The target is WD repeat domain-containing protein 83 (wdr83) from zebrafish, Danio rerio.

Target sequence: MAFPQPRPQAPQLPQHLWRTVDCQQGAVRAVRFNADGNYLLTCGSDKSLKLWSVSRGTLLKTYSGHGYEVLDADGSYDNSQLCSCSSDKTVILWDVASGQVTRKLRGHAGKVNCVQFNEEATVMLSGSIDGTVRCWDTRSRRMEPIQILDESQDGISSLKVSEHELLTGSVDGRVRRYDLRMGQLQVDYIGSPITCVCFSRDGQCTLSSSLDSTVRLLDKSTGEMLGEYSGHVNKGYKLDCCLTDKDTHVLSCSEDGHVYYWDLVEGSLTLKLPVGKAVVQSLSFHPTEPRLLTSMEGRVQVWGAEPEDAAENES

Starting nanobody, numbered sequentially along the chain: QVQLVETGGGLVQPGGSLRLSCTASGFTFSTYWMNWVRQAPGKGLEWLSGISSGGSYTSYADSVKGRFTISRDNAKNTLYLQMNSLQPDDTAVYFCARDSEWLVYGDTYFDYWGQGTQVTVSS

Every structure and outcome here reflects how a computational model sees the interface, and none comes from an experiment.

## Trial 1: CDR2 and CDR3

What does Gly54Lys/Ser56Asn/Gly106Phe do to the starting nanobody? Its Gly54 and Ser56 hydrogen-bond to target Asp154, Ser56 also rests against target Asp172, and Gly106 grazes target Gly236 and Tyr237.

The variant ranks far worse, so the starting design remains the parent, the running best on which each trial builds. The model cannot place the variant reliably. Replacing glycines may strain or crowd the loops, but no single substitution can be blamed.

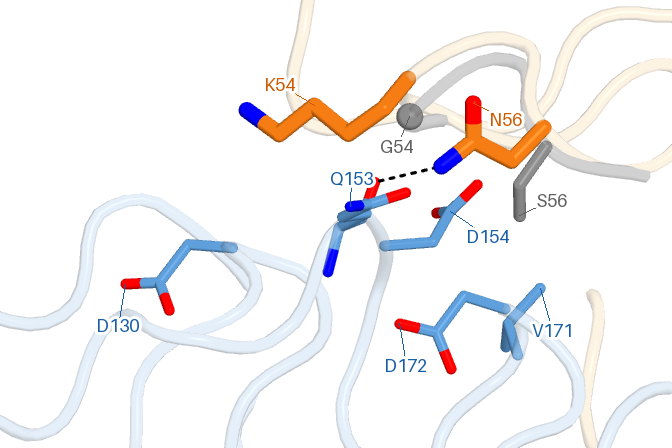
Ser56Asn and Gly54Lys (old side chains gray, new orange) are shown with target Asp130, Asp154 and Asp172 (blue). Here and below, any dashes link polar atoms that lie close in one sampled model; a bond that most other predictions lack is treated as absent in the text.

## Trial 2: Two aromatics

How does Leu103Trp/Asp107Tyr fare? Binder Leu103 lies against target Lys238, their backbones hydrogen-bonded, while Asp107 only brushes target Tyr237.

Predicted affinity holds level, and the parent stays. Trp103 keeps the Lys238 contacts, reaches target Ser157 and Val171, and hydrogen-bonds to target Asn113. The added contacts bring this pair no net benefit.

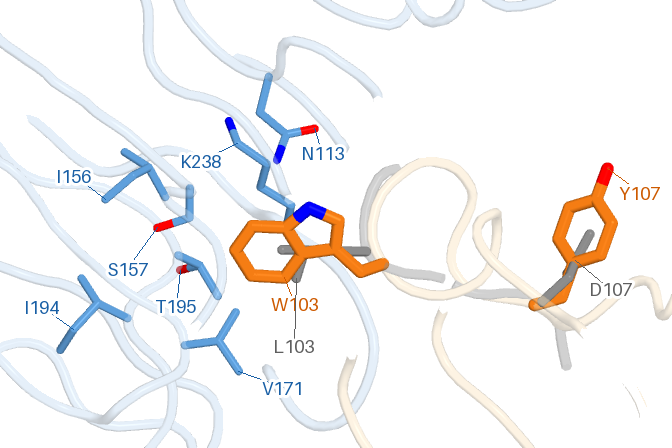
Leu103Trp/Asp107Tyr is shown with target Asn113, Ser157, Val171 and Lys238.

## Trial 3: All three loops

What about Ser30Arg/Ser56Thr/Leu103Trp? Binder Ser30 has no stable contact, Ser56 meets target Asp154 and Asp172, and Leu103 meets target Lys238.

The modelled interaction gets stronger, and this becomes the parent. Arg30 skims target Ala109 and Asp130. Thr56 preserves the Asp154 hydrogen bonds and adds packing against target Gln153, while Trp103 spreads over target Ser157, Val171, Thr195 and Lys238. Fuller packing may help, though Trp103 brought no gain alongside Tyr107, and the credit cannot be divided.

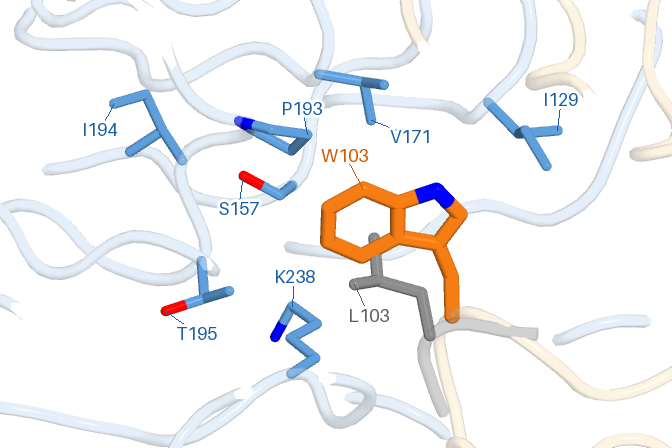
Leu103Trp is shown among target Ser157, Val171, Thr195 and Lys238.

## Trial 4: Positions 104 and 105

What follows from Val104Glu/Tyr105Met? Both old residues lean on target Arg29. Val104 also touches target Leu71 and hydrogen-bonds through its backbone to target Gln281.

The variant ranks about the same and is set aside. Glu104 forms a salt bridge with Arg29 but sits near target Glu69, so repulsion may offset attraction. Met105 contacts target Arg29 and Tyr237, and binder Trp103 loses some packing as Trp102 gains it.

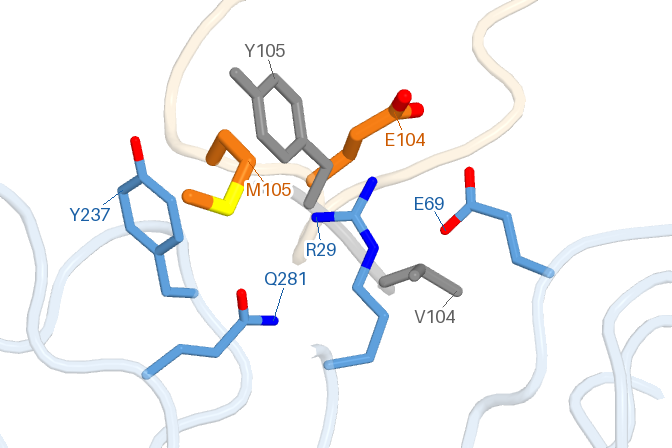
Val104Glu/Tyr105Met, with the old binder overlaid on the new pose, is shown beside target Arg29, Glu69, Tyr237 and Gln281.

## Trial 5: Positions 107 and 109

Does Asp107Tyr/Tyr109Ser matter? Binder Asp107 lightly touches target Tyr237, and Tyr109 has no lasting contact.

The predicted effect is neutral, leaving the parent in place. Neither new residue settles against the target, which may explain the result, although polar contacts appear elsewhere.

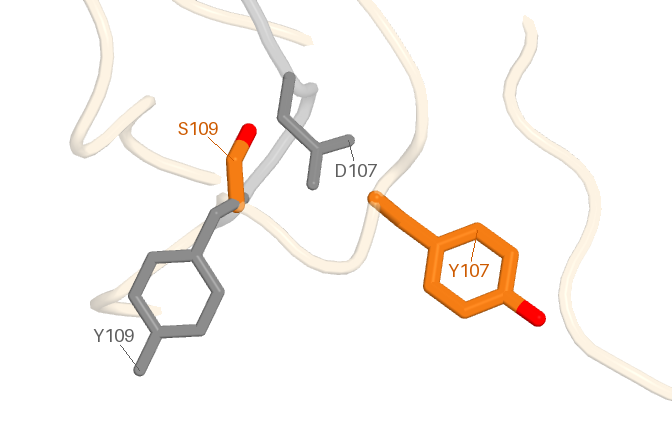
Asp107Tyr/Tyr109Ser is shown with the old binder overlaid and no target residue near enough to draw.

## Trial 6: Two glutamates

How does the design respond to Trp102Glu/Gly106Glu? Binder Trp102 has no consistent partner in this parent, and Gly106 grazes target Gly236 and Tyr237.

Predicted affinity rises, and both substitutions are carried forward. Glu102 hydrogen-bonds to target Asn113 and rests on target Ile129, while Glu106 forms a salt bridge with target Arg29. Binder Val104 also gains a backbone hydrogen bond with target Gly236. Acids plausibly suit a surface bearing Arg29 and Lys111, but neither substitution is tested alone.

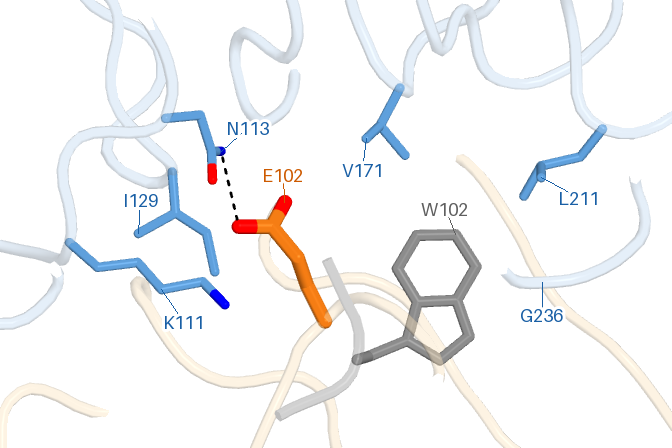
Trp102Glu is shown with target Lys111, Asn113 and Ile129.

## Trial 7: A shorter acid

What does Glu101Asp change? Binder Glu101 forms a salt bridge with target Lys111, close to the like charge of target Glu69.

The ranking hardly moves, and Glu101 stays. Asp101 keeps the bridge and avoids Glu69, suggesting that either acid can serve. Binder Arg30 loses a hydrogen bond to the backbone of target Asp130, acquired in the previous trial.

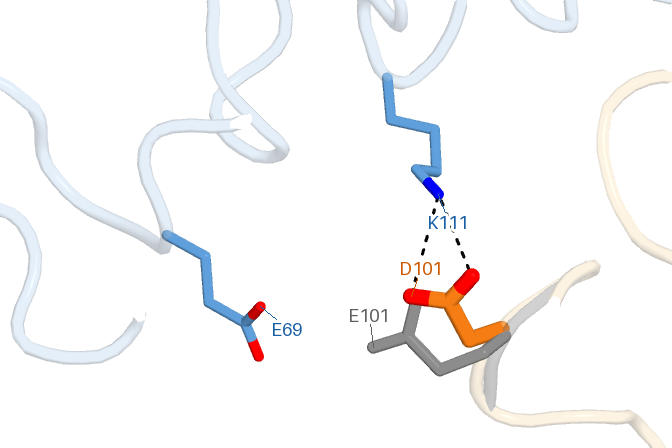
Glu101Asp is shown with target Glu69 and Lys111.

## Trial 8: A ring in CDR1

What comes of Thr28Trp? Binder Thr28 makes only glancing contact with target Ala109.

It slightly underperforms in silico and is dropped. Trp28 merely brushes target Lys89 and Ala109, so the large ring seems to find little to bury against. Binder Arg30 again loses its hydrogen bond, but that carried no evident cost in trial 7, so the contacts leave the decline unexplained.

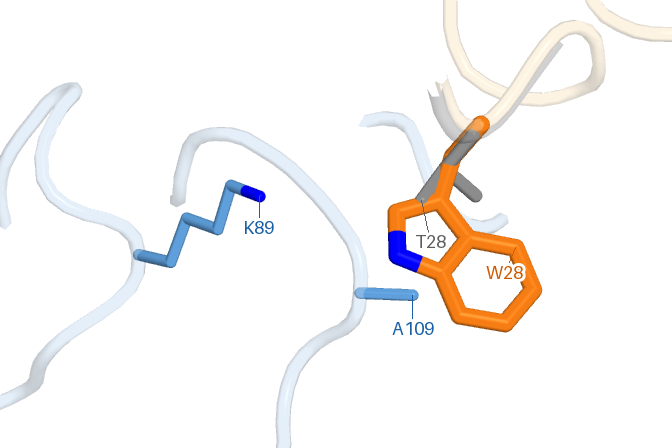
Thr28Trp is shown beside target Lys89 and Ala109.

## Trial 9: Three nonpolar residues

Where does Ser100Pro/Tyr105Met/Glu106Phe land? Binder Ser100 has no regular partner, Tyr105 lies against target Arg29 and Gln281, and Glu106 pairs with that same arginine.

The modelled interaction is about as strong as before, and the parent is retained. The Pro100 backbone hydrogen-bonds to target Lys111, while Met105 and Phe106 make no stable contact. Binder Glu101 switches its salt bridge from Lys111 to Arg29, perhaps covering for the missing acid.

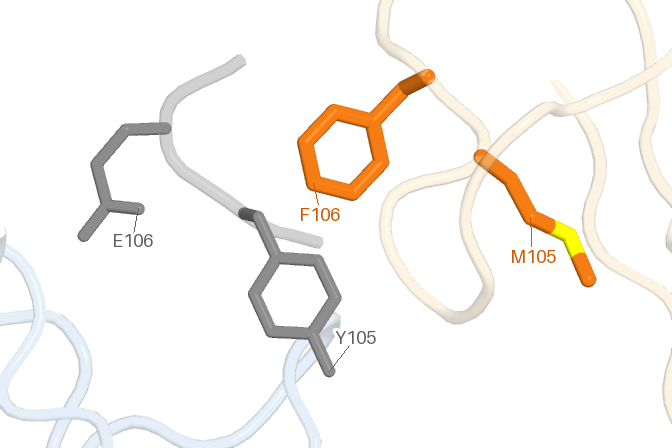
Tyr105Met and Glu106Phe are shown with the old binder overlaid and no target residue in drawing range.

## Trial 10: Five substitutions

How does Ser59Tyr/Asp99Leu/Val104Glu/Tyr105Met/Glu106Phe compare? Binder Ser59 and Asp99 lack steady contacts. Val104 meets target Gly236 and Tyr237, Tyr105 meets target Arg29 and Gln281, and Glu106 bridges to Arg29.

The predicted effect is slightly positive, and all five enter the parent. Glu104 takes over the Arg29 salt bridge, and both it and Met105 make backbone hydrogen bonds with Gly236. Phe106 grazes target Lys235, while Tyr59 and Leu99 find no stable partner. Elsewhere, binder Asp107 gains a hydrogen bond to target Tyr237, and Glu102 loses its bond to target Asn113. Keeping Arg29 paired while extending the backbone bonding may help, though no substitution is isolated.

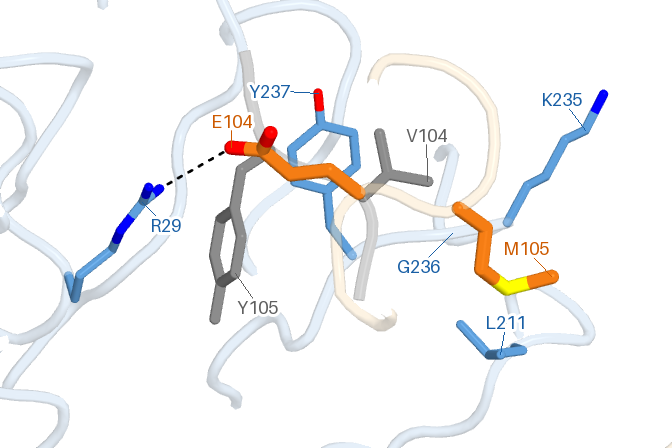
Tyr105Met and Val104Glu, with the old binder overlaid, are shown near target Arg29, Gly236 and Tyr237.

## Trial 11: Smaller side chains

What happens with Glu101Asp/Asp107Ser/Thr108Gly? Binder Glu101 pairs with target Lys111, Asp107 hydrogen-bonds to target Tyr237, and Thr108 has no persistent contact.

Predicted affinity is essentially unchanged, so none is kept. Asp101 and Ser107 reproduce the salt bridge and hydrogen bond, which probably explains the tolerance. This time Asp101 remains near target Glu69.

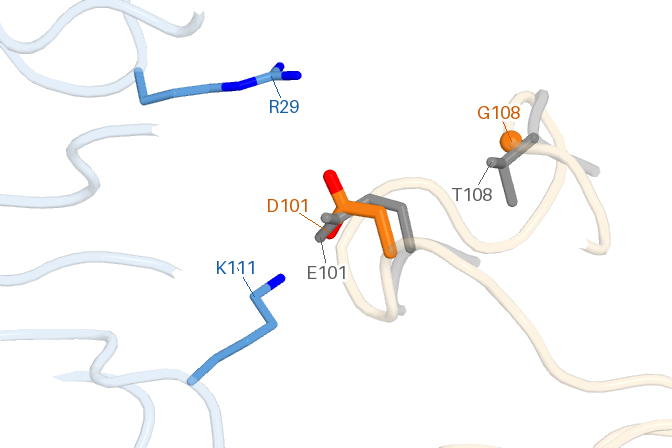
Glu101Asp and Thr108Gly are shown with target Arg29 and Lys111.

## Trial 12: Position 109

Does Tyr109Thr shift the prediction? Binder Tyr109 has no steady hold on the target.

The variant ranks level with the parent, which stays. Thr109 finds no partner either, and binder Arg30 loses its bond to target Asp130. Together with trial 5, this suggests that position 109 contributes little to the interface.

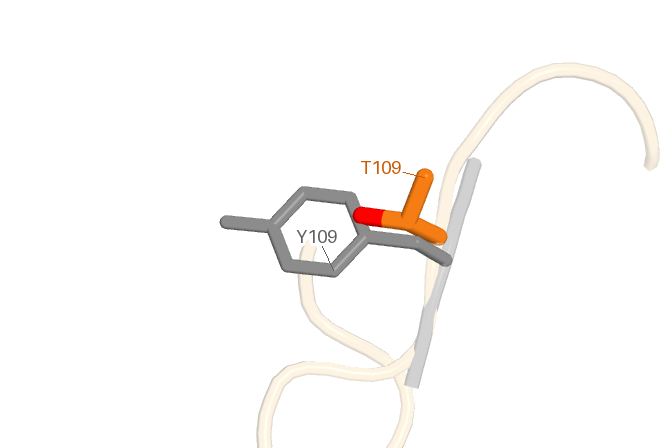
Tyr109Thr is shown with no target residue close enough to include.

## Trial 13: A proline

What does Ser100Pro do alone? Binder Ser100 still lacks a stable target contact.

It performs much like the parent in silico and is not adopted. Pro100 just reaches target Lys111. Binder Arg30 loses its hydrogen bond and Glu102 its packing against target Ile129, yet the loop appears to tolerate the stiffer residue.

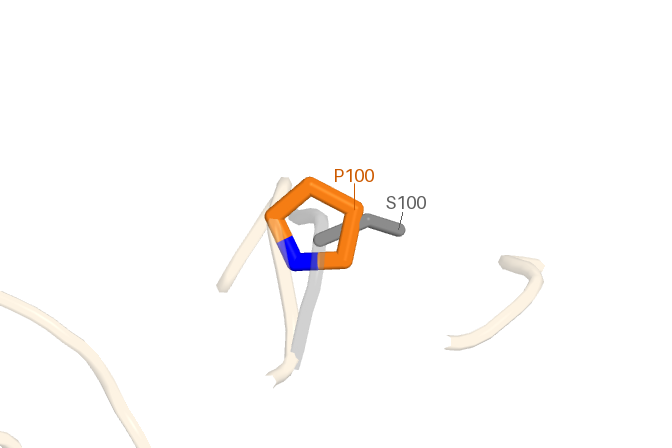
Ser100Pro is shown without target residues, none being within drawing range.

## Trial 14: Proline and glycine

And what of Ser100Pro/Thr108Gly? Neither old binder residue engages the target consistently.

The predicted effect is again neutral, and the parent stands. The Pro100 backbone hydrogen-bonds to target Lys111, binder Met105 gains contact with target Leu211, and binder Arg30 loses its hydrogen bond. These changes may cancel or simply be minor.

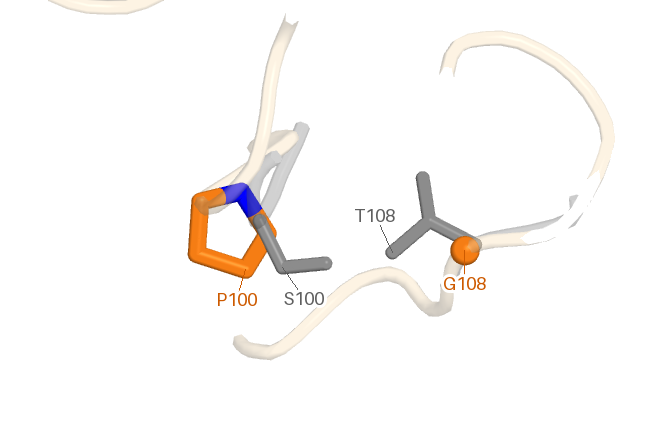
Ser100Pro/Thr108Gly is shown with no target residue near enough to appear.

## Trial 15: Position 56

How does Thr56Tyr turn out? Binder Thr56 nestles against target Gln153, Asp154 and Asp172, hydrogen-bonding to Asp154 through both backbone and side chain.

Predicted affinity falls, and Thr56 stays. Tyr56 keeps the packing and the backbone bond but loses the side-chain bond, and binder Arg30 also loses its bond to target Asp130. Serine and threonine hold a hydroxyl close to the backbone, whereas tyrosine probably carries it too far out for Asp154.

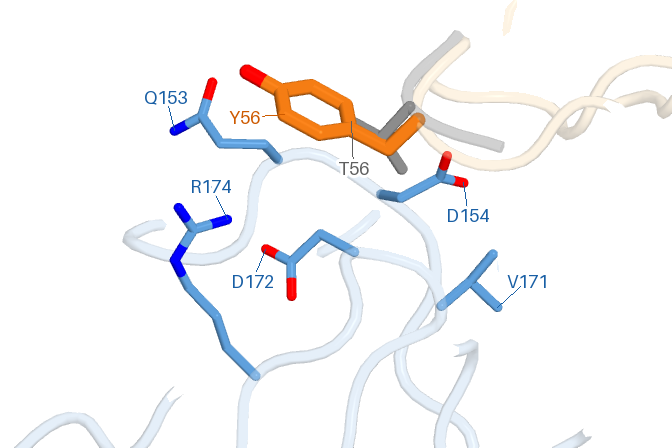
Thr56Tyr is shown with target Gln153, Asp154, Asp172 and Arg174.

## The resulting design

Which design ranks best overall? It is the one from trial 10, which ranks far better than the start and has a confidently predicted interface. It carries Ser30Arg/Ser56Thr/Ser59Tyr/Asp99Leu/Trp102Glu/Leu103Trp/Val104Glu/Tyr105Met/Gly106Phe.

Final sequence: QVQLVETGGGLVQPGGSLRLSCTASGFTFRTYWMNWVRQAPGKGLEWLSGISSGGTYTYYADSVKGRFTISRDNAKNTLYLQMNSLQPDDTAVYFCARLSEEWEMFDTYFDYWGQGTQVTVSS

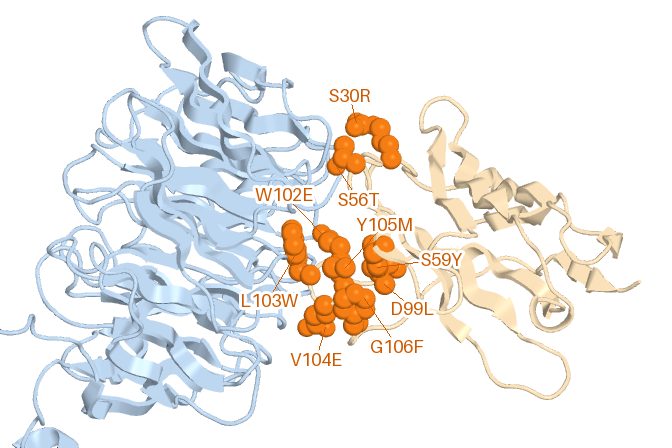
The whole final complex shows the target in pale blue, the binder in pale orange and the side chains that differ from the start as orange spheres.

## The target's preferences

What does this target want from a binder? The predictions favor small CDR2 residues at positions 52 to 56 that hydrogen-bond to target Asp154, with a short hydroxyl side chain at 56. Around them, binder Thr31 packs against target Ala109, Gly110 and Asp130, Trp33 against target Val171, and Tyr57 against target Pro193 and Leu211, though these three are never varied.

In CDR3, the favored design has acids at 101 and 102 for target Lys111 and another at 104 for target Arg29, a role that 106 can also fill. Tryptophan at 103 covers the target surface around Val171 and Lys238, and the backbone at 104 and 105 pairs with target Gly236. Most of these features arrive in groups, so their individual worth is uncertain.

The predictions argue against tyrosine at 56, against the combination Gly54Lys/Ser56Asn/Gly106Phe and, mildly, against tryptophan at 28. The substitutions tried at binder positions 100 and 107 to 109 are tolerated but offer no predicted gain.